The target is a VapC family toxin from a Deltaproteobacteria bacterium, the toxin half of a type II toxin-antitoxin pair. Every structure and outcome here is computed, not measured, so real binding may differ.

Target sequence: MDRRVTSRWLFDTSVYVAVLRDEAFAREFRPRYLRDIPHTHFSSVVAQELLAGARTPRHERQAGALYEPFERARRFVTPSHRVWKETGTLLAALARKQPRLRSKLARGFLNDVLIALSARGIGAAVVTRNGEDFRLIQQFRTFGLDVI

The starting design is an antibody Fv, numbered sequentially along each chain.

Starting heavy and light chains: VH: QVQLQQSDAELVKPGASVKISCKASGYDFDEYVMHWAKQKPEQGLEWIGYIDPNDGDTKYNEKFKGKATLTADKSSSTAYMQLNSLTSEDSAVYFCKRGFQDHWGQGTTLTVSS VL: DIQMTQSPASLSVSVGETVTITCRASENIKNFLAWYQQKQGKSPQLLVYAASNLFDGVPSRFSGSGSGTQYSLKINSLQSEDFGSYYCQHSLVYPRTFGGGTRLEIK

Predicted starting complex, target first:
């Protein structure tokens, strides 16, 4: 082997927010970002979250600069009908198996499930700064998870 | 119910080519990447590569570049692996596998003999 | 490539015994580790994923553990249907290499 080939990656919103808002994190993460970006897909759920959090036209342009190259490169991933149905099934199983966590069925956790199941389909690992939610999802469905 | 039905066993001569099929049912074929693996008798498993049926993207283990070619036909929900310039070292069982670790085809035995 | 060293290569044991199979990765694989069971003439079947999560329908006598470079599959109170071959596989980077396998045979 003359060159190491990295896995497929799918960064969640927490990673992109940290890149944009945390200078120390951005500096430490940059070598990985540059190495991994050719093998990374972008989730439409993440794009939606970044845009929903944009408070100014400048924030909106920053979000666009992150995801638009992936649209052009056809590395953009949108939850399919089946992913939406599986999300419903997973949320129901969680509510049955762990009733104390029923409040986690809020919108933010639903988005995490959509991200995880989309990554699962394309063989990508989720990269996140929020390990708690994704580890819970991983108890119900297989997917790769790299908590940073 | 997810099923991956592979083509029948093949007996071929050295130097020939073969195309092994993997027909998917019970799920949306273009939502998941399809992986392929090789297993020789009394030896371990080797990962060959994957294909993303959605856009045709492929990744290969360097060991199999030039030997294997992965394709997919969305209209028939079928993935294919072509093996070229066959030698006795290619005699093995070949598996297709959906997505991240959860469903395997039944395997296709390839015997390369003169 | 990340090398996966699996041990033992074979093991002869009796029904009811407890067995531990190990895999060592040549570098940290961050729990990107699966265990498969393969019966003779059949395809591999997933037992454990992400190092420690038991796949649906797998009996609770199976468990996975480990982190970093060291991982284990434990089978408590072996049953007759547990004999066969076991493989680990990492999925951190490509190629997604397998361990050499462990043949579990009846004594």
């Amino acid at each position: 082997m003359d060159r190491r080939v990295t896995s497929r990656w799918l960064f969640d919103t927490s990673v992109y927010v940290a890149v944009l808002r945390d200078e120390a994190f951005a500096r430490e993460f940059r070598p990985r970002y540059l190495r991994d970006i050719p093998h990374t897909h972008f989730s439409s759920v993440v794009a939606q979250e970044l845009l929903a959090g944009a408070r100014t036209p400048r924030h909106e342009r920053q979000a666009g600069a992150l995801y638009e190259p992936f649209e052009r490169a056809r590395r953009f991933v949108t939850p399919s009908h089946r992913v939406w149905k599986e999300t419903g099934t997973l949320l129901a199983a969680l509510a049955r198996k762990q009733p104390r966590l029923r409040s986690k069925l809020a919108r933010g956790f639903l988005n995490d499930v959509l991200i995880a199941l989309s990554a699962r389909g394309i063989g990508a690992a989720v990269v996140t700064r929020n390990g708690e939610d994704f580890r819970l999802i991983q108890q119900f469905r297989t997917f790769g998870l790299d908590v940073i | 119910q997810v099923q991956l039905q592979q083509s029948d066993a093949e007996l071929v001569k050295p130097g020939a080519s073969v195309k092994i099929s993997c027909k998917a049912s019970g799920y949306d074929f273009d939502e998941y990447v399809m992986h392929w693996a090789k297993q020789k008798p009394e030896q371990g498993l080797e990962w060959i590569g994957y294909i993303d049926p959605n856009d045709g993207d492929t990744k290969y283990n360097e060991k199999f570049k030039g030997k294997a070619t992965l394709t997919a036909d969305k209209s028939s929900s079928t993935a294919y692996m072509q093996l070229n310039s066959l030698t006795s070292e290619d005699s093995a069982v070949y598996f297709c596998k959906r997505g991240f670790q959860d469903h395997w085809g039944q395997g296709t035995t390839l015997t390369v003999s003169s | 490539d990340i090398q996966m060293t699996q041990s033992p290569a074979s093991l002869s044991v009796s029904v009811g015994e407890t067995v531990t199979i190990t895999c060592r990765a040549s570098e940290n694989i961050k729990n990107f580790l699966a265990w498969y069971q393969q019966k003779q003439g059949k395809s591999p079947q997933l037992l454990v994923y992400a190092a420690s999560n038991l796949f649906d329908g797998v009996p609770s006598r199976f468990s996975g553990s480990g982190s970093g470079t060291q991982y284990s599959l434990k089978i408590n109170s072996l049953q007759s249907e547990d004999f066969g071959s076991y493989y680990c596989q990492h999925s951190l980077v490509y190629p997604r290499t397998f361990g050499g396998g462990t043949r579990l045979e009846i004594k």

The starting design sits on a surface rich in arginine. On the heavy chain, Glu31 forms a salt bridge with target Arg82, while Asp52 and Asp57 do the same with target Arg8. Tyr32 hydrogen-bonds to target Glu86, and Phe100 lies against target Gly123. On the light chain, Glu27 pairs with target Arg4 and Lys30 with target Asp146. Phe32 rests on target Ala125, Gly144, Leu145 and Asp146, Tyr49 and Ala50 cover target Gln138, and Tyr94 bonds backbone to backbone with target Val5. This design is the first running best.

## Mutant 1: heavy F100M

Here heavy F100M is predicted to keep binding steady, and the running best stays as it is. Phe100 packs against target Gly123, and its backbone hydrogen-bonds to target Thr142. Met100 keeps that backbone bond and shifts its side chain to target Phe143. Probably one bulky nonpolar group simply stands in for another.

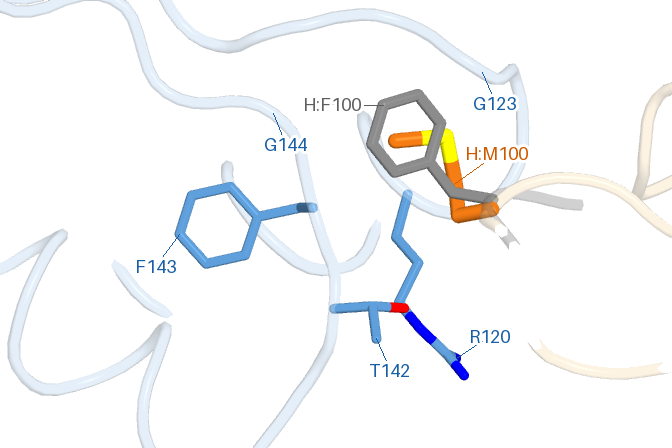
Heavy F100M near target Gly123, Thr142 and Phe143, with the old side chain in gray, the new one in orange and the target's residues in blue. The close-ups each come from a single predicted structure, whose polar contacts are dashed; a bond that most other predictions lack is treated as absent in the text.

## Mutant 2: heavy D52N

It is through heavy D52N that the binder is modified, and its predicted affinity for the toxin holds steady; the swap is not carried forward. Asp52 forms a salt bridge with target Arg8, whereas Asn52 only touches it. Heavy Tyr50 also loses its contacts with Arg8, but heavy Asp55 gains a salt bridge there. That replacement acid may offset the lost charge.

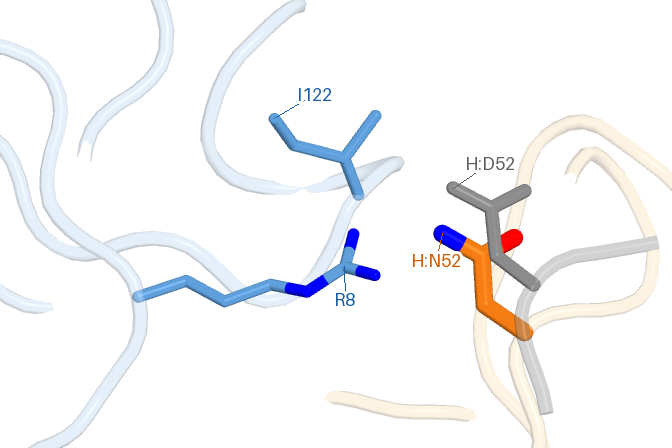
Heavy D52N beside target Arg8 and Ile122.

## Mutant 3: light L92W

The light L92W change is predicted to help binding, by a plain margin, and becomes part of the running best. Leu92 only grazes target Ser7 and Trp9. Trp92 lies against Trp9 and reaches target Asp146 as well. The likely benefit is a broad aromatic surface meeting another aromatic residue.

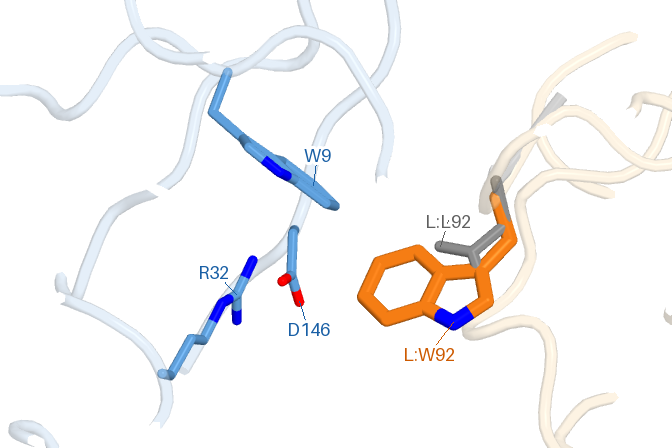
Light L92W near target Trp9, Arg32 and Asp146.

## Mutant 4: heavy D102Q, light K30N and light F32Y

With heavy D102Q, light K30N and light F32Y together, the binder may well bind the target far less avidly, so the running best is kept. Before the swaps, Lys30 pairs with target Asp146, Phe32 fills its patch around target Leu145, and Asp102 has no steady contact. The model finds no dependable placement for the mutant, so its new contacts cannot be read. Losing the positive charge opposite Asp146 may contribute, but the three swaps are not separated.

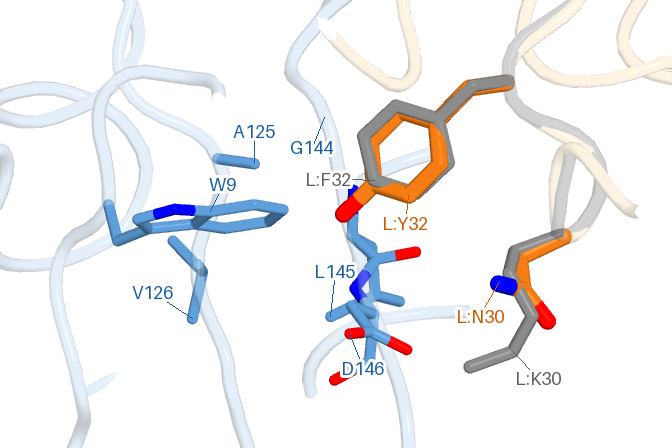
Light K30N and F32Y, laid onto the earlier design's pose, near target Ala125, Leu145 and Asp146.

## Mutant 5: heavy K59Y, light W92N and light Y94N

In this computational screen, heavy K59Y, light W92N and light Y94N together are predicted to weaken binding greatly, and none is kept. In the running best, Lys59 touches target Val5, Trp92 covers target Trp9 and Asp146, and Tyr94 holds Val5 and Ser7. The mutant's own contacts are too uncertain to interpret. One plausible cost is the aromatic surface lost at position 92, though nothing here isolates it.

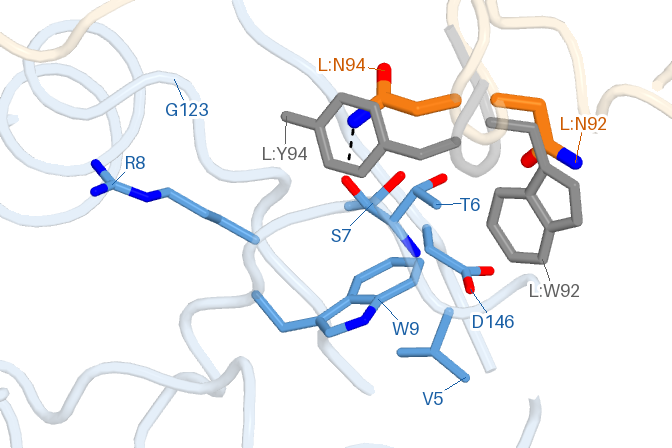
Light W92N and Y94N near target Val5, Ser7 and Trp9.

## Mutant 6: light V93Y

Here light V93Y is predicted to raise binding, again plainly, and it joins L92W in the running best. Val93 makes only light contact with target Val5, Thr6 and Ser7. Tyr93 packs against target Arg4, Thr6 and Trp9 and hydrogen-bonds to target Arg35. The neighboring Trp92 also gains a backbone hydrogen bond to Ser7. Tyrosine probably suits this spot because it is both aromatic and able to hydrogen-bond.

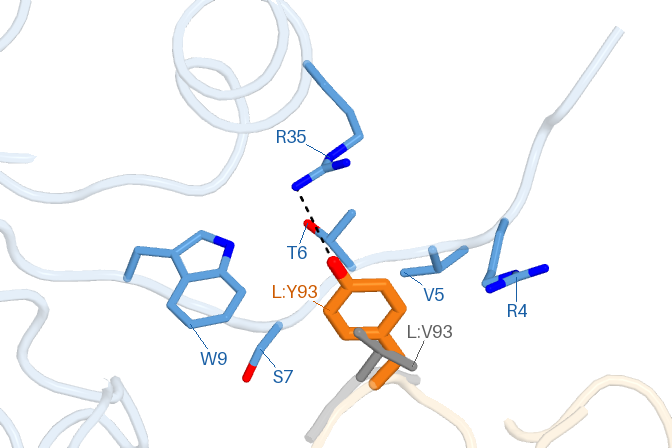
Light V93Y near target Arg4, Thr6, Trp9 and Arg35.

## Mutant 7: light Y94T

It is through light Y94T that the binder is modified, and its predicted affinity for the toxin holds steady; the running best keeps Tyr94. The tyrosine packs on target Val5 and Ser7 while its backbone bonds with that of Val5. Thr94 gives up the packing, retains the backbone pairing and adds a side-chain hydrogen bond to Val5's backbone. The new bond may make up for the lost surface.

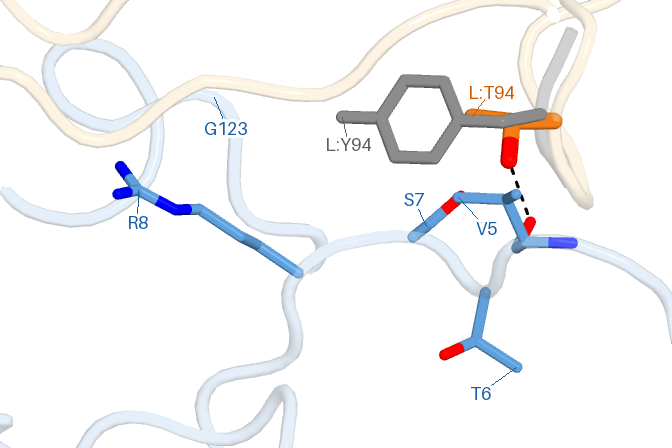
Light Y94T near target Val5, Thr6 and Ser7.

## Mutant 8: heavy V33T, heavy Y50R and light F32Y

The combined heavy V33T, heavy Y50R and light F32Y change is predicted to hurt binding badly, and the running best stands. Val33 touches target Ile122, Tyr50 packs on and hydrogen-bonds to target Arg8, and Phe32 sits in its patch around target Leu145. No trustworthy arrangement emerges after the swaps. Placing Arg50 where Tyr50 met Arg8 probably sets two positive charges against each other, but the blame cannot be divided among the three.

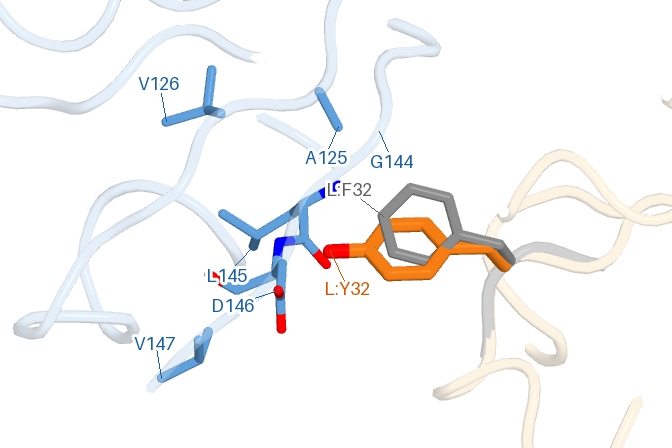
Light F32Y, laid onto the earlier design's pose, near target Ala125, Gly144, Leu145 and Asp146.

## Mutant 9: light A50T

With light A50T, the binder may well bind the target far less avidly, and Ala50 remains in the running best. Ala50 packs against target Gln138; Thr50 only brushes Gln138 and Phe143. The larger, polar side chain may fit less well, but so small a shift in contacts does not account for so large a predicted loss.

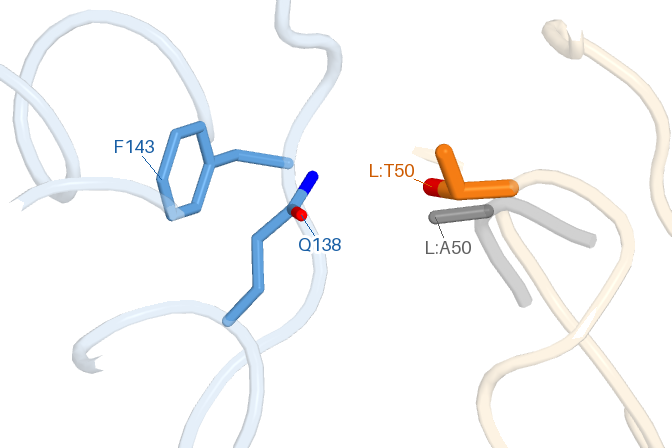
Light A50T near target Gln138 and Phe143.

## Mutant 10: heavy Y32W, heavy K59S and light Y49R

In this computational screen, heavy Y32W, heavy K59S and light Y49R together are predicted to weaken binding greatly, so all three are dropped. Tyr32 hydrogen-bonds to target Arg82 and Glu86, Lys59 touches target Val5, and Tyr49 spans target Gln138, Arg141 and Thr142. The mutant's position on the toxin is left unresolved. Arg49 would bring positive charge toward Arg141, a possible cost, but the swaps were not tested apart.

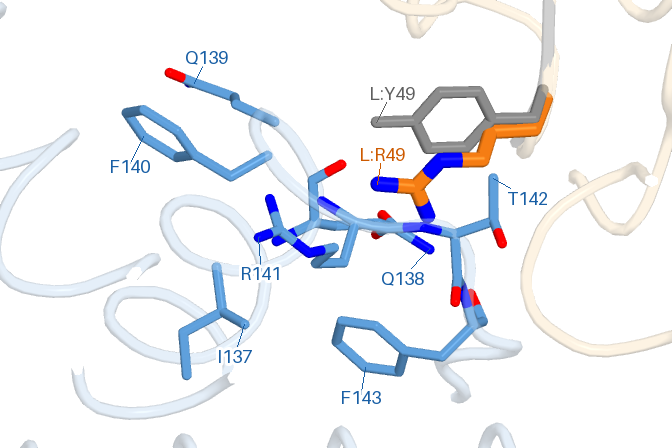
Light Y49R, laid onto the earlier design's pose, near target Gln138, Arg141 and Thr142.

## Mutant 11: heavy D52L, heavy Q101Y and light E27D

Here heavy D52L, heavy Q101Y and light E27D together are predicted to keep binding steady, and the running best is unchanged. Asp52 loses its salt bridge with target Arg8, and Leu52 packs on target Ile122 instead. Tyr101 gains contact with target Thr142 and Phe143, while Asp27 preserves Glu27's salt bridge with target Arg4. Heavy Phe100 loses its backbone bond to Thr142. New nonpolar contact may balance the lost polar ones.

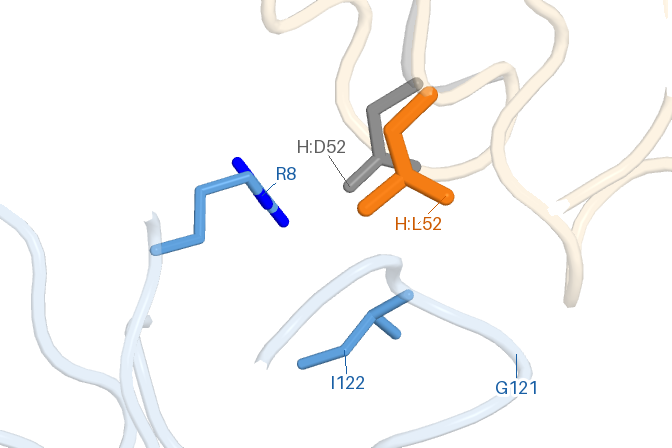
Heavy D52L near target Arg8, Gly121 and Ile122.

## Mutant 12: light Y93N

It is through light Y93N that the binder is modified, and its predicted affinity for the toxin falls sharply; Tyr93 stays. Tyr93 packs on target Arg4, Thr6 and Trp9 and hydrogen-bonds to target Arg35. With Asn93, no reliable set of contacts replaces these. Asparagine is polar but small and not aromatic, so it probably cannot cover the same surface.

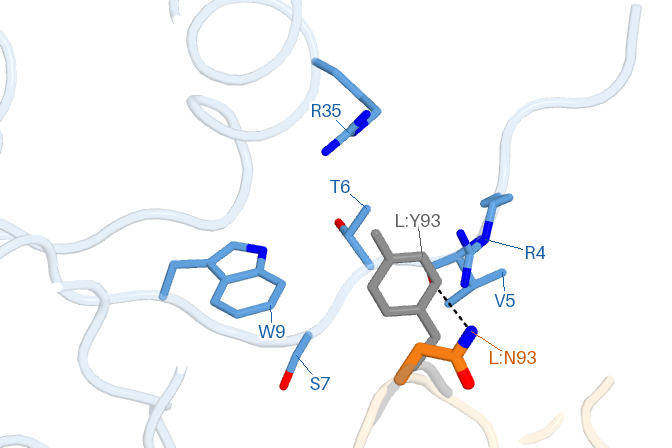
Light Y93N near target Arg4, Thr6, Trp9 and Arg35.

## Mutant 13: light F32K

The light F32K change is predicted to hurt binding badly, and Phe32 is retained. The phenylalanine rests on target Ala125, Gly144, Leu145 and Asp146, and the model cannot say with any assurance where Lys32 would go. A charged, flexible chain is probably a poor substitute for a nonpolar ring on this patch, even with Asp146 nearby.

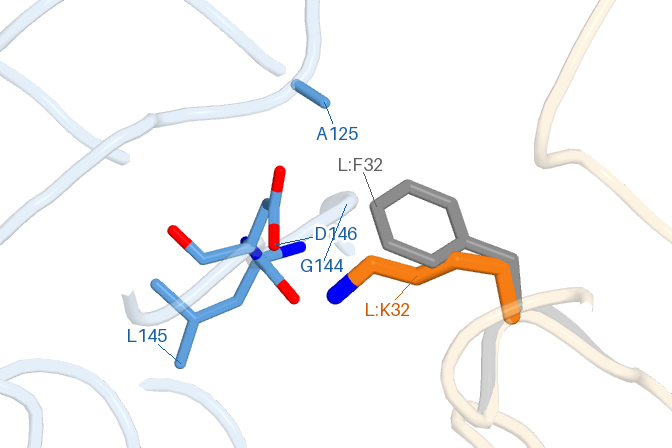
Light F32K, laid onto the earlier design's pose, near target Ala125, Gly144, Leu145 and Asp146.

## Mutant 14: heavy Y32F, heavy D52L and light R96W

With heavy Y32F, heavy D52L and light R96W together, the binder may well bind the target more avidly, by a plain margin, and all three enter the running best. Phe32 loses Tyr32's hydrogen bonds to target Arg82 and Glu86 but still packs on Arg82 and Gly121, and now on Arg120. Leu52 trades the Arg8 salt bridge for packing on target Ile122. Trp96 loses Arg96's hydrogen bond to target Ser7 and finds no steady partner. Nonpolar contact at Ile122 may help, yet D52L was also in the neutral mutant 11, so the gain belongs to the set.

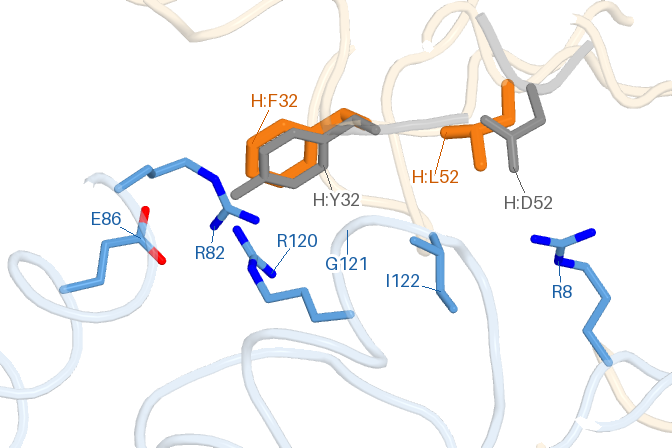
Heavy Y32F and D52L near target Arg8, Arg82, Arg120 and Ile122.

## Mutant 15: heavy F100L

In this computational screen, heavy F100L is predicted to leave binding unchanged, and Phe100 stays. Phe100 packs on target Gly123, Phe143 and Gly144; Leu100 keeps only Phe143. Light Trp92 regains its backbone hydrogen bond to target Ser7. Leucine is still nonpolar, which may be enough here.

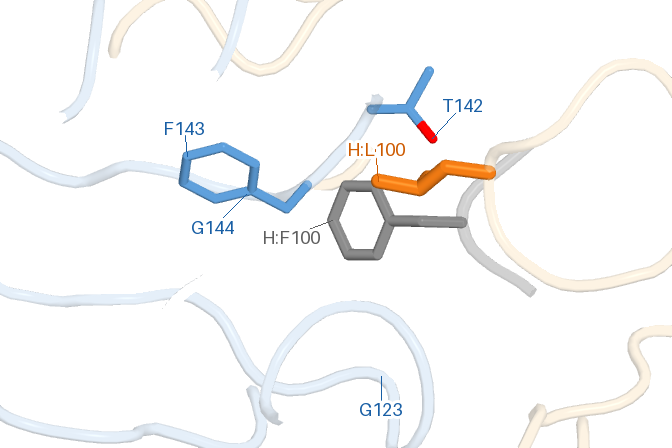
Heavy F100L near target Gly123, Phe143 and Gly144.

## What this toxin surface asks of a binder

The overall best is the design from mutant 14, carrying heavy Y32F and D52L with light L92W, V93Y and R96W. Its predicted binding is far better than the starting design's.

Final heavy and light chains: VH: QVQLQQSDAELVKPGASVKISCKASGYDFDEFVMHWAKQKPEQGLEWIGYILPNDGDTKYNEKFKGKATLTADKSSSTAYMQLNSLTSEDSAVYFCKRGFQDHWGQGTTLTVSS VL: DIQMTQSPASLSVSVGETVTITCRASENIKNFLAWYQQKQGKSPQLLVYAASNLFDGVPSRFSGSGSGTQYSLKINSLQSEDFGSYYCQHSWYYPWTFGGGTRLEIK

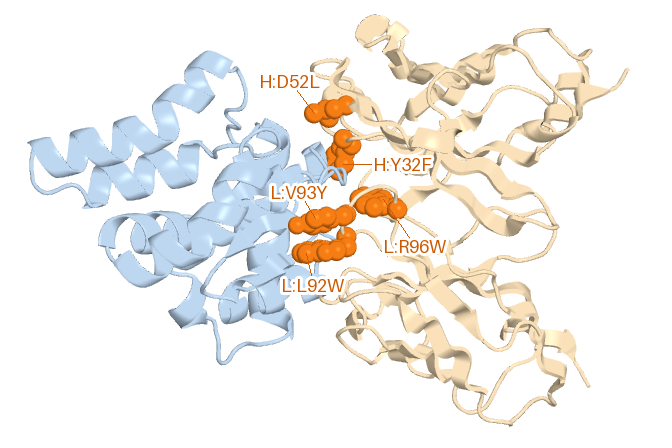
The whole final complex, with the target in pale blue, the binder in pale orange and the side chains that differ from the start as orange spheres.

The predictions favor aromatic side chains at light 92 and 93, where Trp and Tyr cover target Trp9 and its neighbors; Asn at 93 is costly alone, and Asn at 92 appears only in a failed group. They favor Phe at light 32: Lys fails alone, and Tyr fails twice, though always in company. Ala at light 50 is also worth keeping, for reasons the contacts leave unclear.

Other positions are more forgiving. Heavy 100 accepts Phe, Met or Leu, and light 94 accepts Tyr or Thr, both keeping the backbone pairing with target Val5. Heavy 52 needs no acid: Asn is neutral alone, and Leu is neutral in one group and part of a gain in another. Heavy Glu31 and Asp57 and light Glu27 still supply acids to target Arg82, Arg8 and Arg4 in the final model.

What to avoid, with less certainty, is new positive charge facing the target's arginines: heavy Y50R and light Y49R both occur in groups predicted to bind far worse, but neither was tried alone.